Fitting a minibinder to the TFIIB zinc-binding target

A tryptophan, with its broad, flat ring, is the most distinctive residue at this site on the TFIIB zinc-binding target. Nearby, a helix presents valines, a leucine and a phenylalanine among polar neighbors. Our binder is a helical protein of 91 residues. Every structure and binding outcome here comes from computational prediction, and none is measured.

Target sequence: MSDIRLVNVVPIVNGWNDAAKKNLEEAKTLMASGNHLDYNKGVVKESVAKLVSGFADDLMKAPAVDPESRRPVSHWVLQRSVAYCERCRKGYRITNGGANVLTFSYCPNCGAKMEDNNA

Starting binder: NLLLSPAAAAVLQRREVRRLATRYLRILLAGPDDEDEEEEEEAKRELIRVAARALRREGVSREEAVDIVEEFAEVLYRFARRPRRRRRRRR

Backbone model:
């Protein structure tokens, strides 16, 4: 059960900034129309665009996280011809002459970085 | 008035309104699969109540103040939820 999720915020920020730009353009058109109801709608769109751009800026100010530095760590545990990931307990049969999970840098099941322990 | 005064137009940028808008936006960003739709509606209602009251104090009529803030909340919703869930008002 994970209490933390890592999210790439750049696509979110780009989408918000694009939508904010669109709302600002619509606001300019509405406020220039000479219609008082349109003017008030333009004020609303402008206000939301400024708010959302501020949120986008705040997201970009959050400290960046190197996903590799937060990657869980594990090691392989050998039992006869099966290698188990210590963290997730998934087992893989070691084959002769074929791919050998002991040479993998990451557990194929849970993604943990597998440190070399000569197992 | 036909046009919002500068003070009335600035209500939507006030710190208290921004705080409630941020709270509503956070709830919306939790996704439509959040099991607590009541929390979403309460956050929207509180935003509308507080911002409309502030507009009223700046001379905006009650009905126009609510209309303006409901539009504000709708535009926020569009920013947070990309499939535009155009819910027709239940009547």
């Amino acid at each position: 059960m994970s209490d933390i999720r890592l999210v790439n915020v750049v696509p979110i920020v780009n989408g918000w900034n694009d939508a904010a730009k669109k709302n600002l353009e619509e606001a300019k058109t509405l406020m220039a129309s000479g219609n008082h109801l349109d003017y008030n709608k333009g004020v609303v769109k402008e206000s939301v665009a400024k708010l959302v751009s501020g949120f986008a800026d705040d997201l970009m100010k959050a400290p960046a996280v190197d996903p590799e530095s937060r990657r869980p760590v594990s090691h392989w545990v050998l039992q006869r011809s099966v290698a188990y990931c210590e963290r997730c307990r998934k087992g893989y049969r070691i084959t002769n002459g074929g791919a050998n999970v002991l040479t993998f840098s990451y557990c194929p099941n849970c993604g943990a970085k597998m440190e070399d322990n000569n197992a | 008035n036909l046009l919002l005064s500068p003070a009335a137009a600035a209500v939507l940028q006030r710190r208290e309104v921004r705080r409630l808008a941020t709270r509503y936006l956070r709830i919306l960003l939790a996704g439509p699969d959040d099991e607590d739709e009541e929390e979403e509606e309460e956050a929207k209602r509180e935003l509308i109540r507080v911002a409309a009251r502030a507009l009223r104090r700046e001379g905006v009529s009650r009905e126009e103040a609510v209309d303006i803030v409901e539009e504000f909340a709708e535009v926020l919703y569009r920013f947070a939820r990309r499939p535009r869930r155009r819910r027709r008002r239940r009547r």

Each round makes substitutions in the binder and compares the result with the running best, initially the starting design. A losing or tied variant is set aside.

Problem. Round 1 changes L to F at position 2, L to R at 12 and E to D at 64. Binder L2 (through its backbone) and E64 hydrogen-bond to target N40, while L12 rests on target V44 and S47. What is the predicted effect on binding?

Solution. Strongly negative, with no reliable placement on the target. A charge against the valine may be costly, though any of the three could contribute.

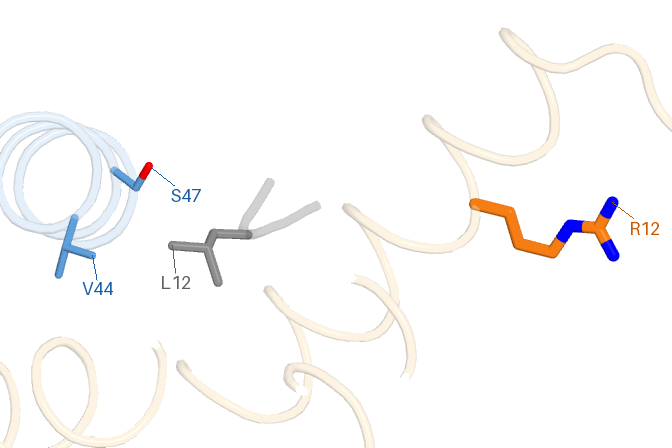
L to R at 12 near target V44 and S47, overlaid on the earlier pose, with the old side chain gray, the new one orange and target residues blue. Throughout, dashed lines are the polar contacts of just the one model drawn; the discussion ignores those that don't recur across predictions.

Problem. Round 2 changes E to Q at position 71 and L to K at 76, in the binder's fourth helix. The old residues touch target V44 and V48, respectively. How would you summarize the consequence?

Solution. Greatly reduced predicted binding, and an uncertain pose. Lysine is the likelier culprit, since burying it against a valine leaves its charge without water or a partner.

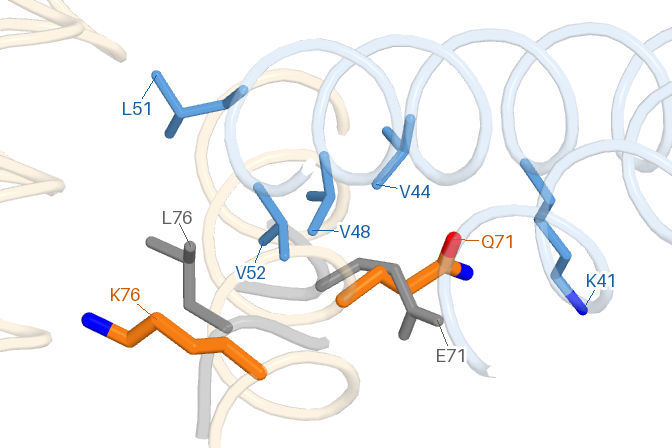
L to K at 76 and E to Q at 71, overlaid on the earlier pose near target V44, V48 and L51.

Problem. Round 3 takes E to Q at position 71, beside target V44, with F to I at 72, whose ring covers target V44 and V48. Does this reduce affinity?

Solution. Yes, predicted affinity decreases, and the binder finds no dependable position. Isoleucine is nonpolar too, but may be unable to span what the ring does.

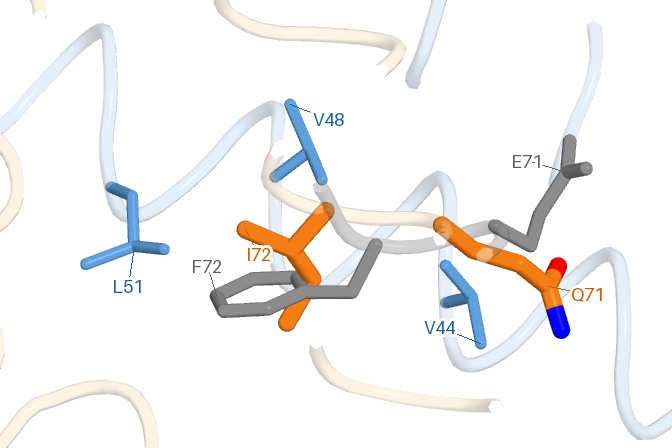
F to I at 72 and E to Q at 71, with target V44, V48 and L51.

Problem. Round 4 changes Q to E at position 13, I to F at 68 and F to H at 72. Binder Q13 meets target S47, I68 grazes target V44, and F72 covers target V44 and V48. What happens to binding?

Solution. Predicted binding deteriorates sharply, leaving the pose unresolved. Histidine keeps a ring, but its polarity may suit the valines poorly.

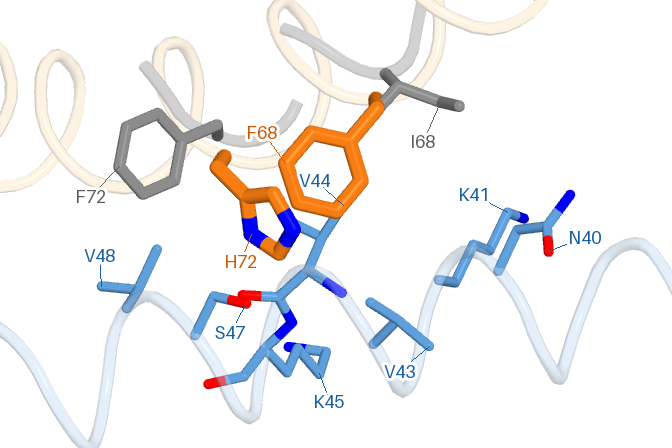
F to H at 72 and I to F at 68, overlaid on the earlier pose near target V43, V44 and V48.

Problem. Round 5 changes A to G at position 9, R to P at 18, E to Y at 64 and F to K at 79. The first three contact target V43, L51 and N40, respectively, and F79 nestles among target A19, A20, N23, V48 and V52. Is this a weaker binder?

Solution. Yes, it is predicted to be weaker, without a trustworthy pose. Lysine puts a charge in a mostly nonpolar hollow, and glycine and proline may unsettle their helices.

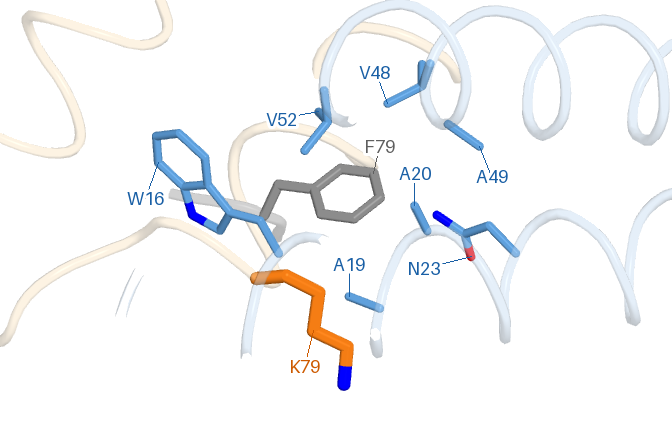
F to K at 79, overlaid on the earlier pose among target A19, A20, V48 and V52.

Problem. Round 6 changes L to N at positions 2 and 4, A to F at 21 and R to Y at 82. Both leucines bond to target N40 through the backbone, and L4 also leans on target N40 and V43. Binder A21 skims target L51, and R82 skims target G15, W16 and A19. What is the predicted effect?

Solution. Very negative, and no convincing complex emerges. Asparagine retains the backbone groups, so lost nonpolar cover or crowding by the new rings seems more likely.

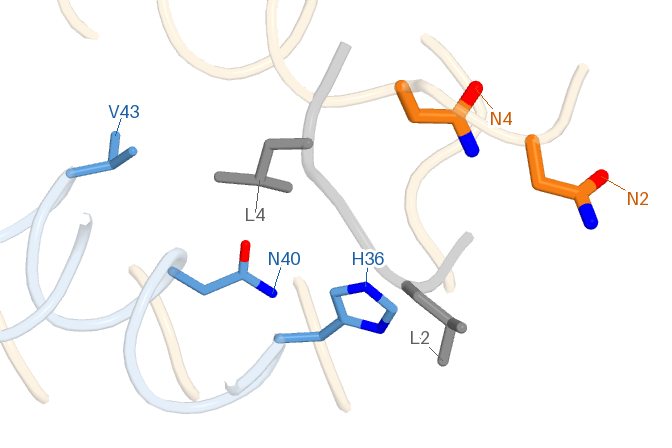
L to N at 4 and 2, overlaid on the earlier pose near target H36, N40 and V43.

Problem. Round 7 changes L to E at positions 2 and 3, and I to F at 68. Binder L2 bonds to target N40, L3 lies against target H36 and Y39, and I68 brushes target V44. What is the consequence, in brief?

Solution. Reduced predicted binding, with doubtful placement. Glutamate may be a poor replacement for leucine against those rings, or phenylalanine too bulky at 68.

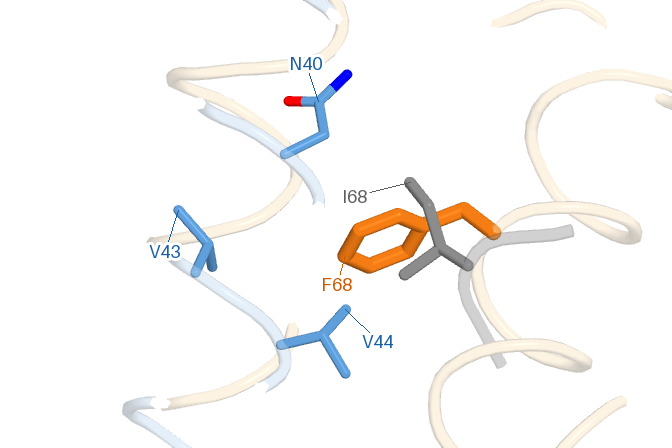
I to F at 68, with target N40, V43 and V44.

Problem. Round 8 changes L to N at position 2, which bonds to target N40, and R to E at 78, which sits near the similarly charged target K45. Does affinity fall?

Solution. No, predicted affinity seems steady. Neither new residue keeps a consistent hold on the target, so the charge reversal yields no lasting salt bridge. Both positions look peripheral, and the starting design stays.

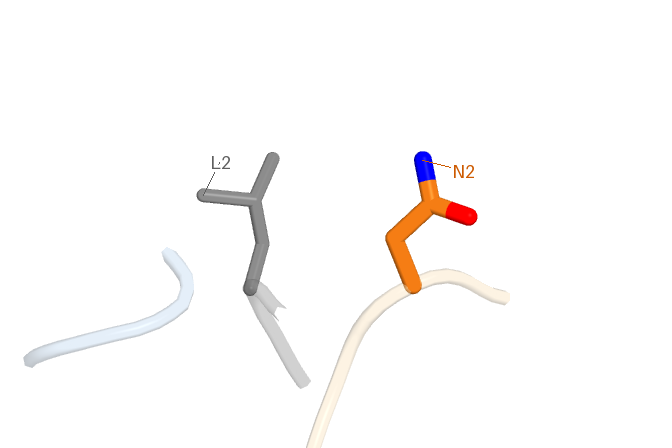
L to N at 2, with the old binder overlaid on the new pose and no target residue near enough to draw.

Problem. Round 9 changes Q to R at position 13, T to A at 22, V to F at 75 and L to A at 76. Binder Q13 touches target S47, T22 touches target F55, and the other two touch target V48. What becomes of binding?

Solution. It probably deteriorates, and the prediction settles on no pose. Enlarging one residue while shrinking its neighbor may spoil the fit around target V48.

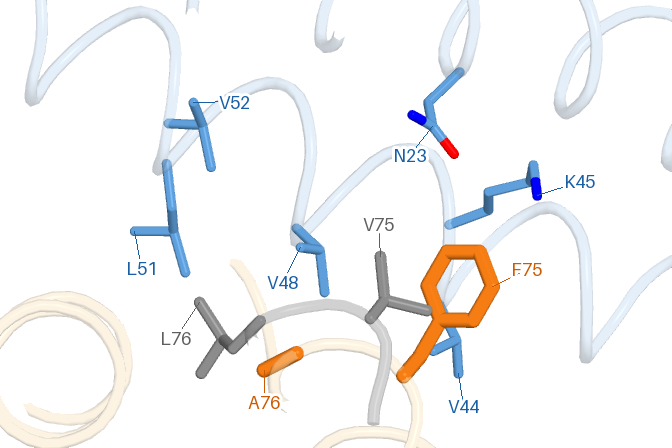
V to F at 75 and L to A at 76, with target V44, V48 and L51.

Problem. Round 10 changes L to A at position 29, against target W16, and V to I at 75, against target V48. Might this make a weaker binder?

Solution. Not weaker, just about equivalent in the prediction. Binder A29 still reaches target W16, I75 meets target K45 as well as V48, and binder R78 no longer sits near that lysine. Both positions appear to allow some variation, but neither substitution is kept.

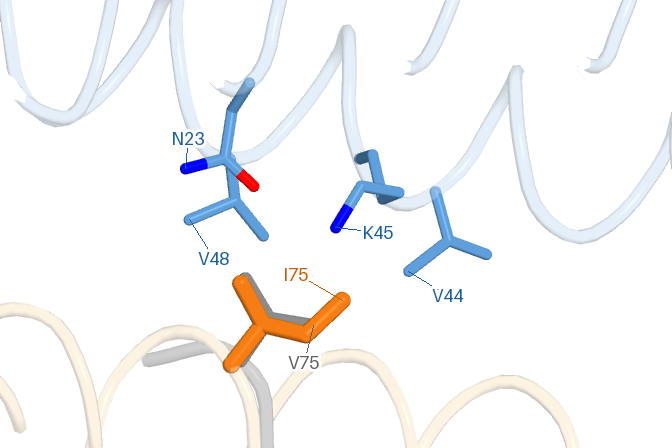
V to I at 75, with target V44, K45 and V48.

Problem. Round 11 pairs V to I at position 75 with L to Y at 76. Both old residues press on target V48. What is the predicted effect on binding?

Solution. Heavily negative, with no credible pose. Isoleucine at 75 was tolerated in round 10, so suspicion falls on the tyrosine, whose ring and hydroxyl may not fit.

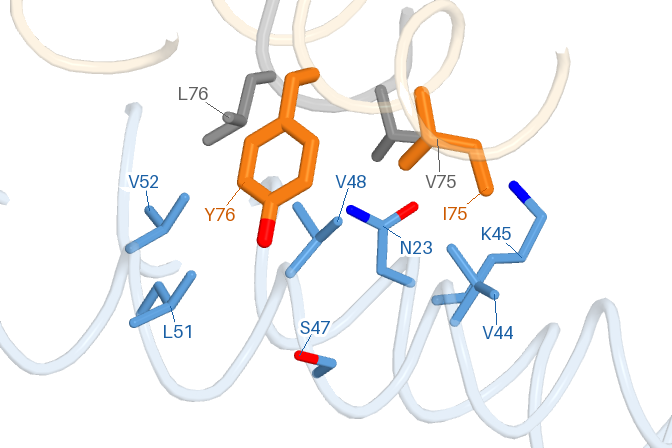
V to I at 75 and L to Y at 76, with target V48, L51 and V52.

Problem. Round 12 changes R to I at position 18, E to K at 64, F to W at 79 and R to K at 82. Binder R18 touches target L51, E64 bonds to target N40, F79 fills the hollow by target A19 and V52, and R82 grazes target W16. How would you sum up the result?

Solution. Much reduced predicted binding, and the placement is unclear. Tryptophan may overfill the hollow, and lysine cannot accept a hydrogen bond as glutamate can.

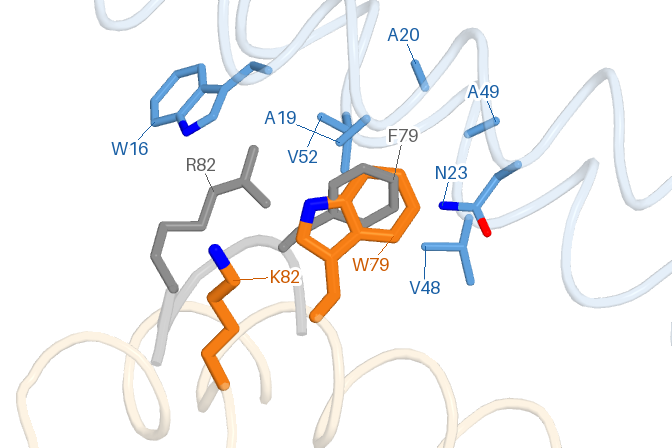
F to W at 79 and R to K at 82, with target W16, A19, A20 and V52.

Problem. Round 13 changes L to H at position 2, L to W at 29 and V to N at 75. The old residues contact target N40, W16 and V48, respectively. Does this lower affinity?

Solution. No, predicted affinity increases, and this becomes the running best. Binder W29 reaches target I12 as well as W16, while H2 and N75 keep their predecessors' contacts. Binder A21 and R26 now meet target L51 and F55, respectively, although E64 loses its bond and E71 loosens. The larger ring plausibly covers more nonpolar surface, but its share of the gain is not isolated.

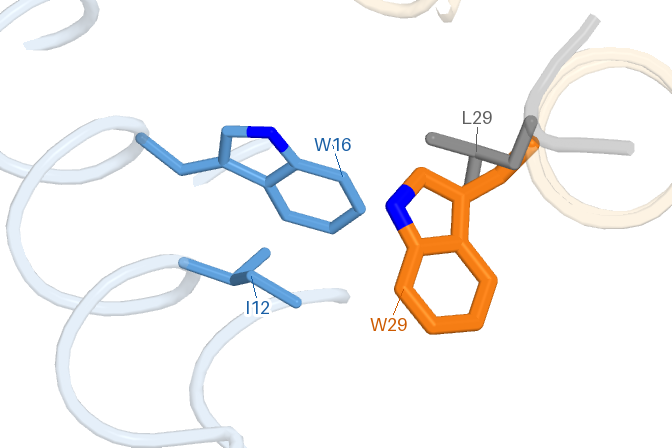
L to W at 29, with target I12 and W16.

Problem. Round 14 changes L to Q at position 12, E to W at 71, and F to W at both 72 and 79. Binder L12 touches target V44 and S47, and E71 skims target K41 and V44. Binder F72 spans target V44, S47, V48 and L51, and F79 meets target W16, A19 and V52. What happens to binding?

Solution. It probably deteriorates badly, as no pose is predicted with assurance. So many tryptophans along one helix may hold the surfaces apart.

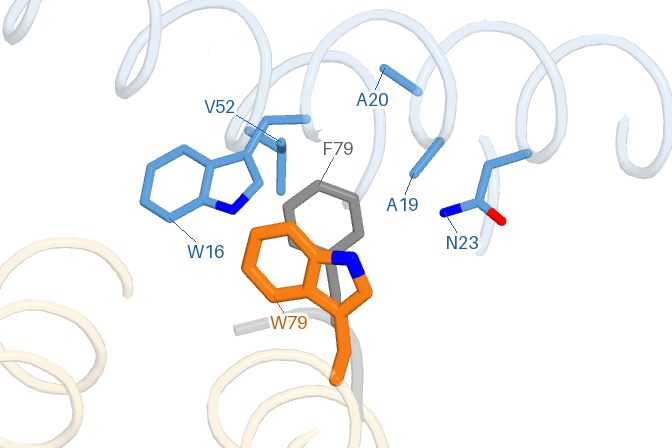
F to W at 79, overlaid on the earlier pose near target W16, A19 and V52.

Problem. Round 15 changes L to K at position 12 and F to V at 72. Both old residues cover target V44 and S47, and F72 extends to target V48 and L51. Would you expect a weaker binder?

Solution. Yes, far weaker in the prediction, and not reliably docked. The pair probably strips nonpolar cover from a shared patch.

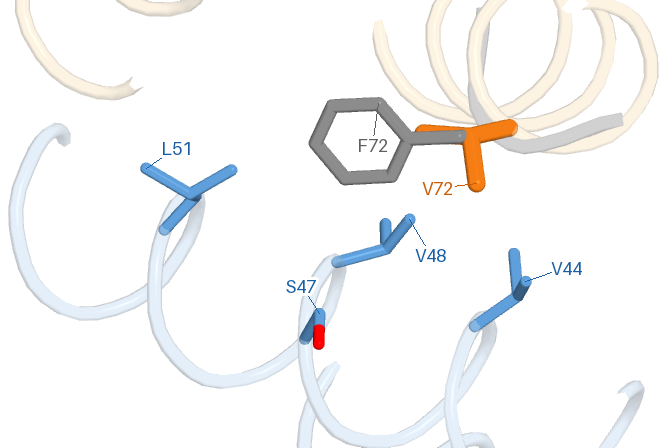
F to V at 72, overlaid on the earlier pose near target V44, S47, V48 and L51.

Problem. Round 16 changes E to M at position 71, which lightly touches target K41 and V44, and L to I at 76, which rests on target V48. What is the predicted effect?

Solution. Strongly positive, giving a new running best. Binder M71 settles against target K41 and V44, and I76 shifts to target L51. Binder W29 gains target F55, L4 gains target Y39 and E64 regains its bond to target N40, while H2 and A9 lose contacts. Removing a charge beside the valine and reshaping a nonpolar residue may together seat the helix better.

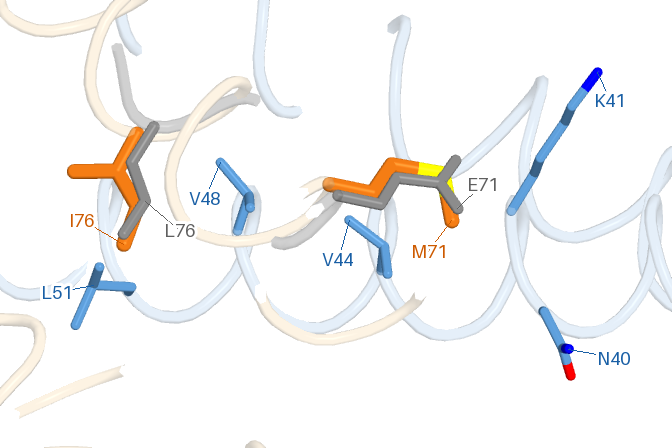
E to M at 71 and L to I at 76, with target K41, V44, V48 and L51.

Problem. Round 17 changes L to F at positions 3 and 4, and L to E at 25. Binder L3 touches target H36 and Y39, L4 touches target Y39 and N40, and L25 touches target L51 and F55. What is the consequence for binding?

Solution. Greatly reduced predicted binding, despite added contacts. Binder F3 extends to target G34 and N35, F4 meets target N40 and V43, and the loop gains backbone hydrogen bonds. But binder E25 loses target L51, W29 loses target F55 and N75 loses target V44. A charge on the nonpolar patch probably costs more than the loop earns.

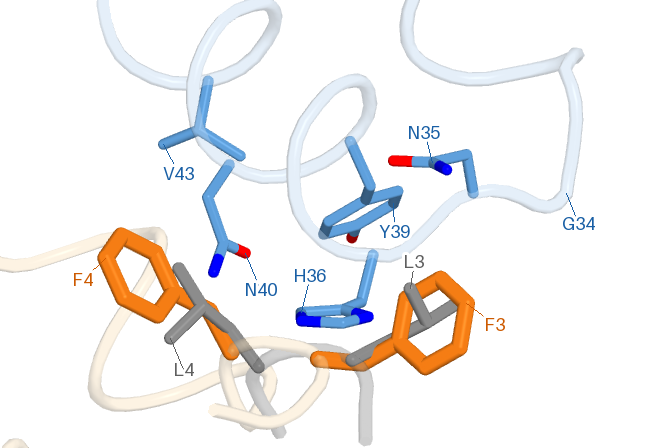
L to F at 3 and 4, with target H36, Y39, N40 and V43.

Problem. Round 18 changes S to G at position 5, which has no lasting contact, and R to L at 18, which brushes target L51. Does this reduce affinity?

Solution. Yes, predicted affinity decreases. Both new residues stay as detached as the old ones. Binder I76 gains target V48, but L4 loses target Y39 and Q13 loses a hydrogen bond to target K50. The contacts offer no clear explanation.

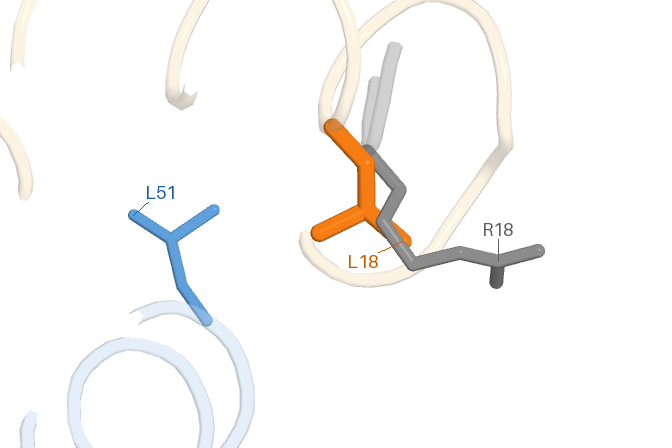
R to L at 18, with target L51.

Problem. Round 19 changes T to D at position 22, L to I at 25, M to Q at 71 and A to I at 80. Binder T22 grazes target L51, L25 covers target L51 and F55, M71 meets target K41 and V44, and A80 only just reaches target W16. What happens to binding?

Solution. Predicted binding improves, and this becomes the running best. Binder I80 now presses on target W16, I25 keeps both partners, Q71 keeps target V44, and D22 stays marginal. Binder R26 forms a salt bridge with target D58 and I76 adds target V48, while Q13 lets go of target S47 and K50. Better cover of the tryptophan and the salt bridge may both help. Glutamine's presence at 71 also suggests that its companions caused the losses in rounds 2 and 3.

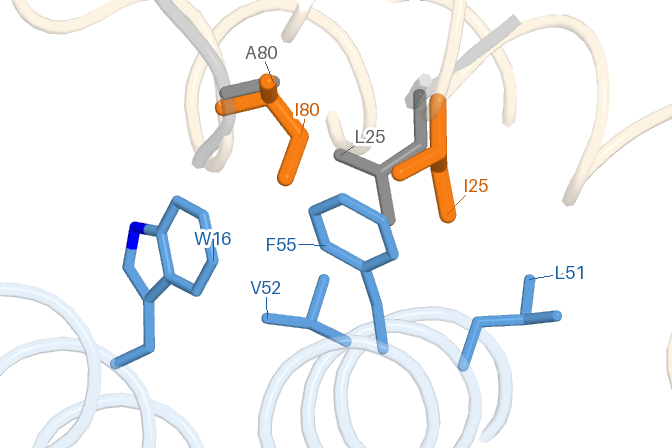
L to I at 25 and A to I at 80, with target W16, L51 and F55.

The best design overall carries forward rounds 13, 16 and 19. It has a confidently modelled interface and is predicted to bind far better than the start.

Final binder: NHLLSPAAAAVLQRREVRRLADRYIRILWAGPDDEDEEEEEEAKRELIRVAARALRREGVSREEAVDIVEQFAENIYRFIRRPRRRRRRRR

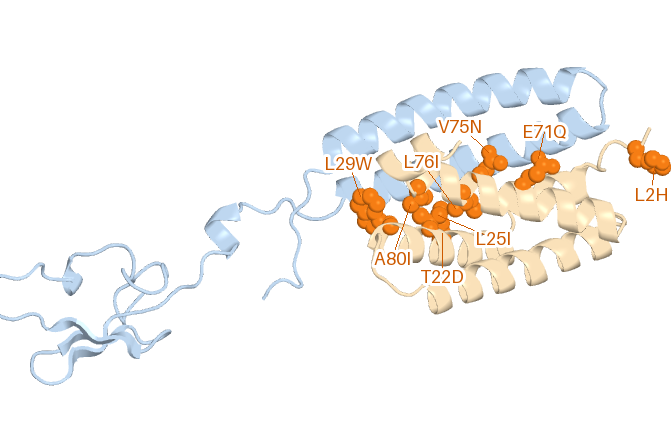
The final complex, with the target pale blue, the binder pale orange and side chains that differ from the start as orange spheres.

What does this target want? The predictions favor close nonpolar cover from target V44 and V48 across L51 and F55 to W16, though substitutions made in groups leave individual roles inferred. Binder L12, F72 and F79 appear central, since every variant replacing one of them loses ground. Positions 25 and 76 suit leucine or isoleucine, and the best design surrounds target W16 with binder W29, F79 and I80.

At the edges, the predictions favor an uncharged methionine or glutamine at 71 and accept asparagine at 75. They support keeping binder L3 and L4 by target Y39, E64 for target N40, and R26 for target D58. They disfavor charges at 12, 25, 76 and 79, larger rings at 72 and 79, an aromatic residue at 76, and extra loop contacts that come at the expense of the nonpolar center.